Tuning a minibinder against a bacterial HIT domain protein

The target is a bacterial protein of the HIT, or histidine triad, family. The site consists of a helix near the end of its chain and a neighboring loop and strand from near the beginning.

Target sequence: MEESCQICRKAKEEIGKSSYYLFETEHFRVRHSDETKIAGYLIIEAKRHFLDLSMAKPEETAEFGEVLAKTTKAVRQATKPMRVYTFSLAEAVPHFHMHVIPRQEDMPKRYVGRGIMSYPLNPPLDCQSRESVSLSITRAFKSL

The starting binder has 63 residues in three helices: QSSEEKYNKLMKELRLAIMDNRIKKYGDTPEVRKAAMAEFEEVKKKYKKTGSLAGYLYYLRNN

The predicted pose of the binder on its target:
């Protein structure tokens, strides 16, 4: 399971080598999605391989609340959305991760709320735009 | 959004990140702000030459 897990493999490839992760805590890493058109769409990933919060250790669940709140604050400060959506499904990659999505005022009505799940992924946000928003979010995170 | 607008936004965010990093590390003085701007200009020059910020962004995120 861990060897075939995309999240575990990507972490091995990127840790200590790249700007793929915006920031991390003891138990979590946060990155910008690379499969989105939405600027500020972050993914909070558990460092340890487990499926959902029912399998998390007490220290992981305690930290997750803080990480989620602080990440949400950073996204809100940097992108000024009407709402921040959060959800975890882990169907394609059975490793705990939380989507954090800023919903802007100008989002077409079809994609508001539950409709966010059908928002088009391609073409994804270009590199300069992703780097810009990632810099802004990281600055906001560090200031909290 | 045009290519120029995307570039200008990236440069703005980069400048702010460098400034915040130096101020946090050394304090908010005119001398520190001047050094941050010099650093920004050097990074901008390298980005224009190479097209990449990857190594520098790694540095910023870990310092």
């Amino acid at each position: 399971m861990e060897e075939s897990c995309q999240i575990c493999r990507k972490a091995k490839e990127e840790i200590g080598k790249s700007s793929y992760y915006l920031f991390e805590t003891e138990h979590f890493r946060v990155r910008h999605s690379d499969e989105t058109k939405i600027a500020g769409y972050l993914i909070i990933e558990a460092k340890r391989h487990f499926l959902d919060l029912s399998m998390a250790k007490p220290e992981e669940t305690a930290e997750f609340g803080e990480v989620l709140a602080k990440t949400t604050k950073a996204v809100r400060q940097a992108t000024k959305p009407m709402r921040v959506y959060t959800f975890s499904l882990a169907e394609a990659v059975p490793h705990f991760h939380m989507h954090v999505i800023p919903r802007q005022e100008d989002m077409p009505k079809r994609y508001v709320g539950r409709g966010i799940m059908s928002y088009p992924l391609n073409p994804p946000l270009d590199c300069q735009s992703r780097e810009s928003v990632s810099l802004s979010i990281t600055r906001a995170f560090k200031s909290l | 959004q045009s290519s120029e607008e995307k570039y200008n936004k990236l440069m703005k965010e980069l400048r702010l990140a460098i400034m915040d990093n130096r101020i946090k590390k050394y304090g908010d003085t005119p001398e520190v702000r001047k050094a941050a701007m010099a650093e920004f200009e050097e990074v901008k020059k390298k980005y224009k030459k190479t097209g990449s910020l990857a190594g520098y962004l790694y540095y910023l995120r870990n310092n």

Nothing here was measured in a lab: every structure and every effect is a computational prediction. Each step alters the working design, meaning the best binder so far.

What happens with Tyr7Phe and Tyr58Ala? The pair brings a predicted gain and becomes the working design. Position 7, in the first helix, grazes the target's Gln128 with either ring. In the third helix, Tyr58 lay against target Gly16 and Ser18 and hydrogen-bonded to the Gly16 backbone, whereas alanine rests on Ser19. Binder Leu53, Tyr56 and Leu60 pick up contacts along the target helix, while Arg61 leaves Ser19. A smaller side chain may let the binder settle differently, though neither substitution is tested alone.

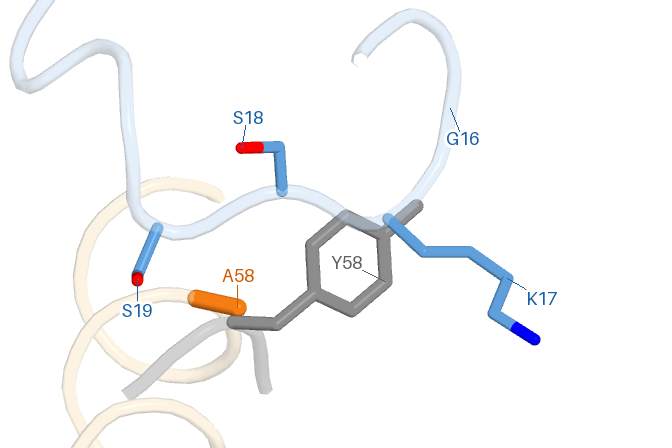
Tyr58Ala beside target residues Gly16 to Ser19, with the old side chain gray, the new one orange and the target blue. The close-ups each come from a single predicted structure, whose polar contacts are dashed; the description keeps to bonds found in a majority of the models.

How do Leu10Ile and Leu57Ala fare? They cause a large predicted loss, with no reliable placement of the binder. Leu10 sat against the target's Glu131 and Ser132, and Leu57 covered Ser19, Glu131, Ser134 and Leu135. Isoleucine branches closer to the backbone and alanine removes most of a side chain, so either could loosen the packing.

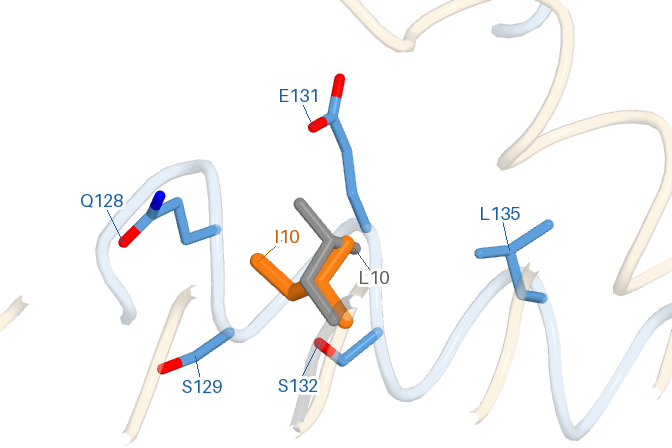
Leu10Ile, overlaid on the earlier pose, near target Gln128, Glu131 and Ser132.

What does Ala17Val do alone? The predicted loss is large. This first-helix position keeps its contact with target Arg139 and adds Leu135, but binder Leu10 and Glu13 lose contacts with Ser132. New hydrogen bonds also form elsewhere, so the contacts offer no clear explanation.

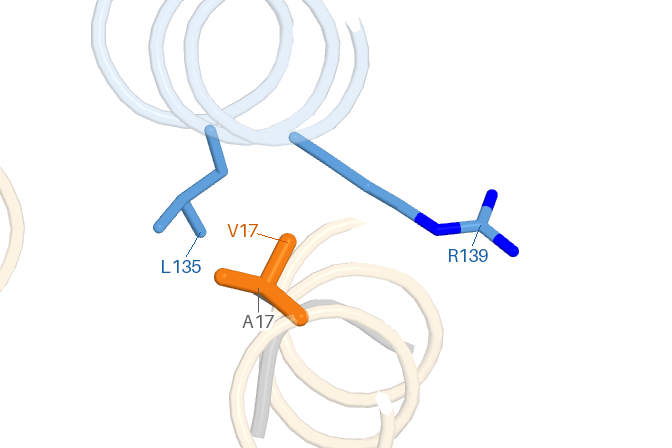
Ala17Val with target Leu135 and Arg139.

What about Gly55Asp, in the third helix? It gives a large predicted loss and leaves the binding mode uncertain. Gly55 had no consistent contact with the target. Aspartate might crowd the binder's own fold or repel the target's Glu131, but both are guesses.

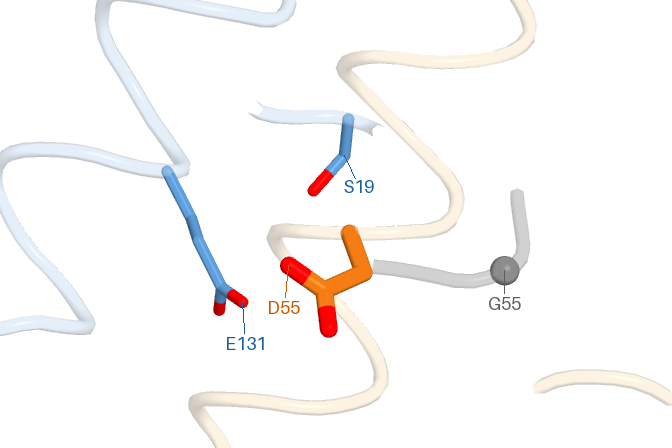
Gly55Asp, overlaid on the earlier pose, with target Ser19 and Glu131.

Where do Lys24Arg and Ser52Thr lead? To a large predicted loss, without a trustworthy model of the complex. Binder Lys24 hydrogen-bonded to the backbone of target Lys142, and Ser52, in the loop before the third helix, only brushed Glu131. Both substitutions preserve the chemistry while adding bulk, so shape may be the problem.

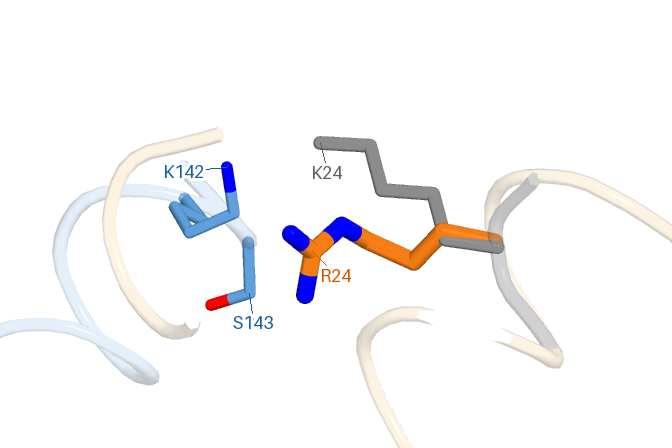
Lys24Arg, overlaid on the earlier pose, near target Lys142 and Ser143.

How does the binder respond to Tyr47Leu with Ser52Asn? Again the predicted loss is large and its position unresolved. Tyr47, in the second helix, hydrogen-bonded to target Gln128, which leucine's side chain cannot do. That could explain it, though this step and the previous one both replace Ser52.

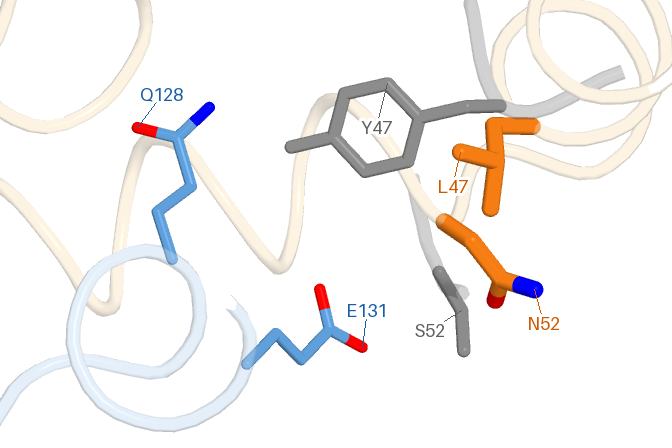
Tyr47Leu and Ser52Asn, overlaid on the earlier pose, with target Gln128 and Glu131.

What comes of Leu16Lys and Leu57Phe? A large predicted loss follows, and no dependable pose emerges. Binder Leu16 lay against target Arg139, so lysine would bring like charges together. Phenylalanine also puts a bigger group on the patch around target Leu135, and this step cannot separate the two effects.

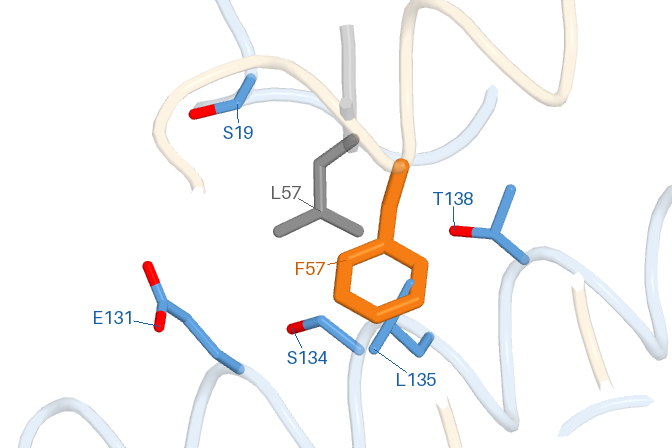
Leu57Phe, overlaid on the earlier pose, near target Ser19, Glu131, Ser134 and Leu135.

And Ala17Pro with Asn63Phe? These produce a large predicted loss, with the complex poorly defined. Ala17 touched target Arg139, while Asn63, at the binder's tip, hardly reached Lys142. Proline lacks the backbone hydrogen that a helix needs, making it the likelier cause.

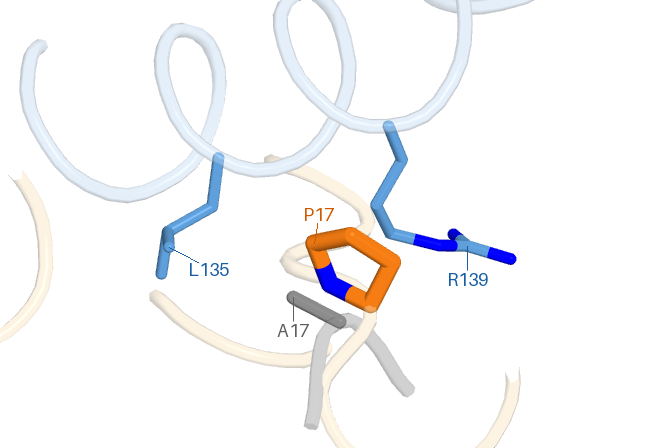
Ala17Pro, overlaid on the earlier pose, beside target Leu135 and Arg139.

What if Ala17Val and Leu57Phe come together? The result is a predicted gain, and both enter the working design. Val17 rests on target Arg139, as alanine did. Phe57 keeps leucine's partners and also reaches target Leu22 in the strand. Binder Ala54 now meets Ser18, while Tyr56 leaves Leu135.

Since valine alone did badly, phenylalanine makes the difference in its presence, perhaps by filling the space between the target's helix and strand. That also casts suspicion on Leu16Lys in the earlier pairing. Whether Phe57 would help without Val17 remains unknown.

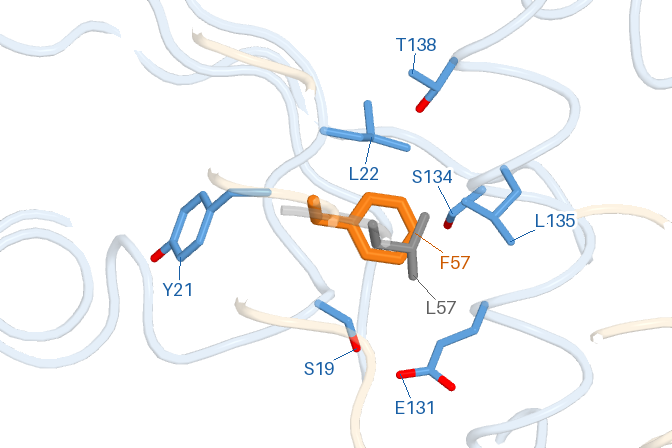
Leu57Phe among target residues including Ser19, Leu22, Glu131 and Leu135.

What is the effect of Leu16Tyr? It is a large predicted loss. Tyrosine lies against target Arg139 just as leucine did, and binder Lys6 and Val17 even add contacts, so the contacts do not account for it. Val17 touches target Leu135 here, as it did when tried alone, which may signal a less favorable seating.

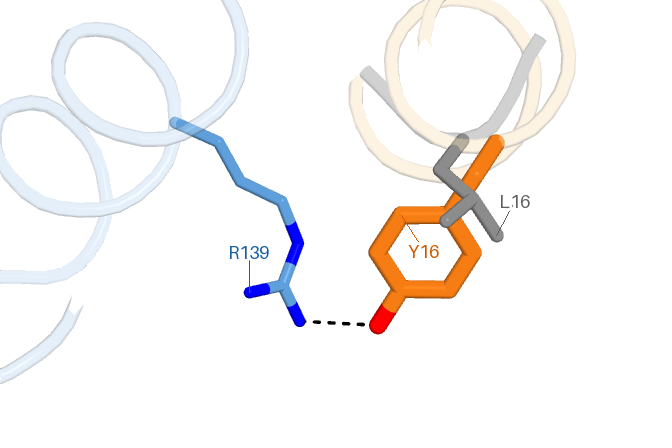
Leu16Tyr next to target Arg139.

How do Lys24Met and Leu53Gln turn out? The model shows a large predicted loss and cannot place the binder with confidence. Methionine cannot make Lys24's hydrogen bond to the backbone of target Lys142. Leu53, in the loop, leaned on target Glu131 and formed a backbone hydrogen bond with it, and polar glutamine may pack there less well.

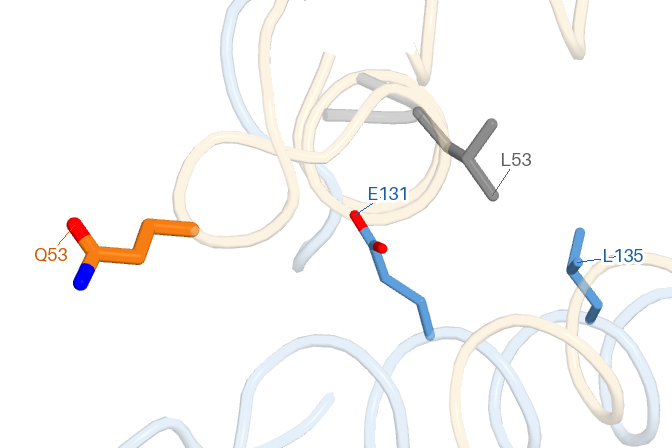
Leu53Gln, overlaid on the earlier pose, with target Glu131 and Leu135.

What follows from Ser3Tyr and Phe57Trp? A large predicted loss, with the arrangement of the two proteins in doubt. Binder Ser3 only skimmed target Gln128, whereas Phe57 was nestled between the target's loop, strand and helix. Tryptophan may be too big for that space, although the new tyrosine could also interfere.

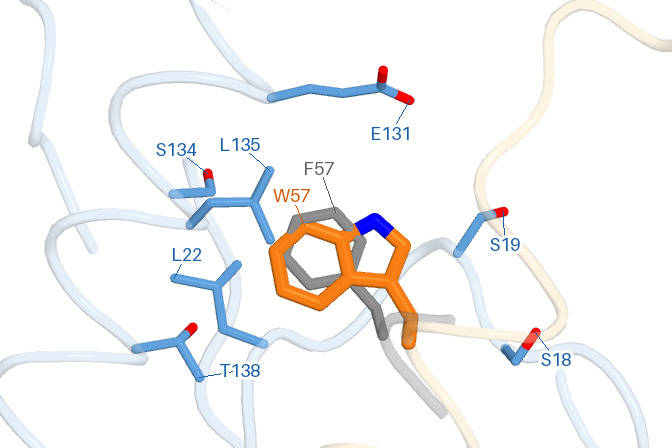
Phe57Trp near target Ser19, Leu22, Glu131 and Leu135.

What does Lys45Ala change in the second helix? It yields a predicted gain and joins the working design. Neither residue has a lasting contact with the target, and binder Leu53 loses its backbone hydrogen bond to Glu131, so the interface does not explain the gain. Alanine favors helices and may steady the binder's fold.

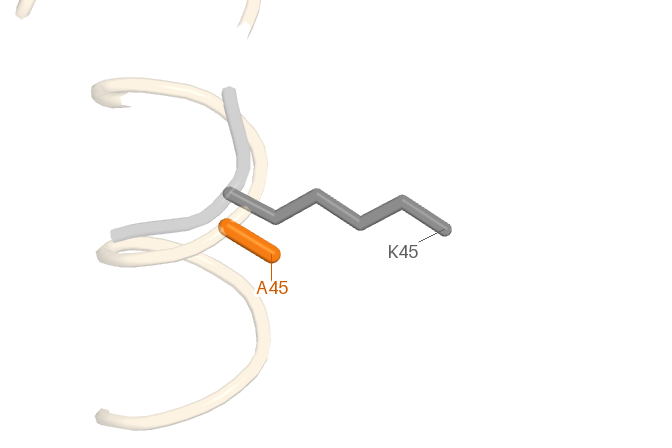
Lys45Ala, with no target residue close enough to draw.

How do Lys6Tyr and Lys9His perform in the first helix? They bring a large predicted loss and no convincing pose. Lys6 formed a salt bridge with target Asp126, which uncharged tyrosine cannot replace. Lys9 made only glancing contact with target Ser132, so losing the salt bridge seems the more plausible cause.

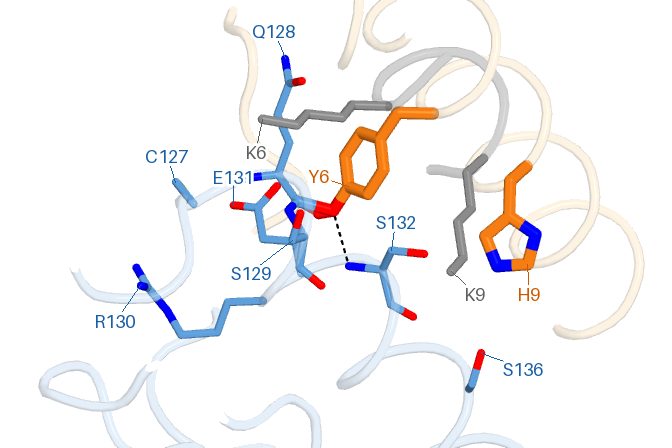
Lys6Tyr and Lys9His beside target residues including Gln128 and Ser132.

What about Asp20Glu with Ala58Gly? The outcome is a large predicted loss, with no settled binding mode. Binder Asp20 made a salt bridge with target Arg139, and glutamate keeps the charge but changes its reach. Ala58 by now only grazed target Gly16, yet glycine could weaken the third helix.

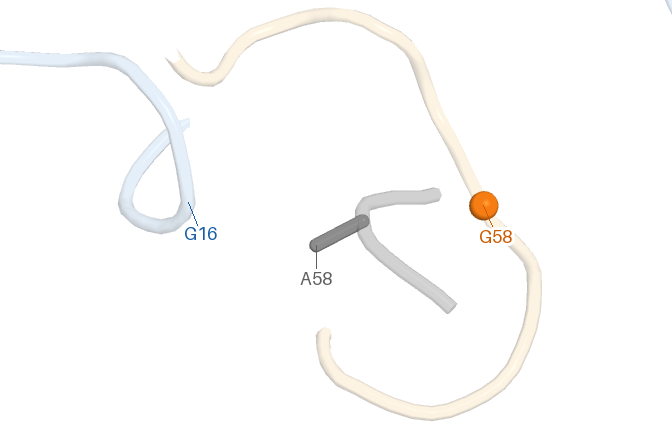
Ala58Gly, overlaid on the earlier pose, near target Gly16.

Where do Leu53Lys and Ala54Ser leave the binder? With a large predicted loss and an uncertain position. Leu53 lay on target Glu131, and Ala54 against Lys17 and Ser18. Lysine might seem a good partner for glutamate, but this pair and the one containing Leu53Gln suggest, without proving, that nonpolar packing matters more here.

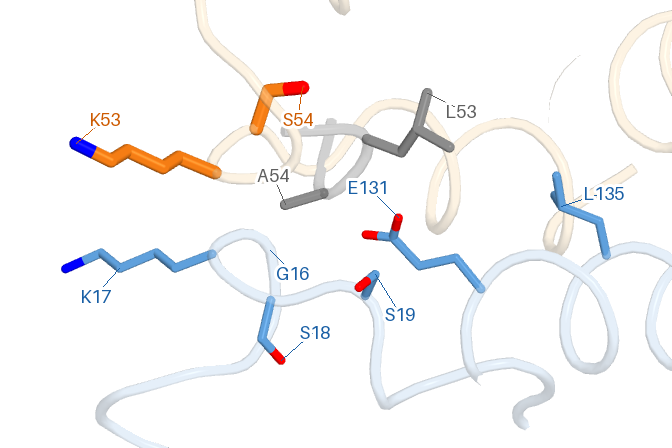
Leu53Lys and Ala54Ser, overlaid on the earlier pose, with target residues including Lys17, Ser18 and Glu131.

The best design overall carries Tyr7Phe, Ala17Val, Lys45Ala, Leu57Phe and Tyr58Ala. It shows a large predicted gain over the start, with a confidently modelled interface.

Final sequence: QSSEEKFNKLMKELRLVIMDNRIKKYGDTPEVRKAAMAEFEEVKAKYKKTGSLAGYFAYLRNN

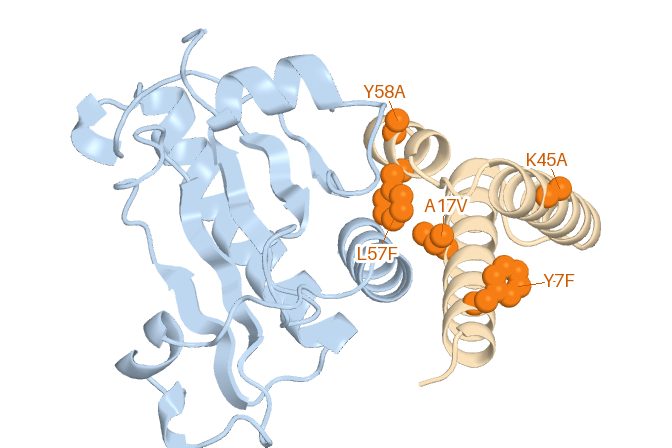
The final complex, with the target pale blue, the binder pale orange and the substituted side chains as orange spheres.

The predictions favor a nonpolar center bordered by polar contacts. Binder Leu10 rests on target Gln128, Glu131 and Ser132, Leu14 and Phe57 on Leu135, Leu53 on Glu131, and Leu60 on Thr138 and Lys142. Leu16 and Val17 sit against Arg139, with valine favored only alongside Phe57. At the target's loop and strand, the preferred binder has small alanines at 54 and 58, while Arg61 lies across Ile15 and Tyr21 to Phe23.

Around the edge, the models favor keeping binder Lys6 opposite Asp126, Asp20 opposite Arg139, Tyr47 bonded to Gln128, and Asn21 and Lys24 bonded to Lys142. They argue against tyrosine at binder position 16 and aspartate at 55. Less certainly, because these came in pairs, they discourage lysine at 16, proline at 17, replacing Ser52, polar residues at 53, alanine or tryptophan at 57, and glycine at 58.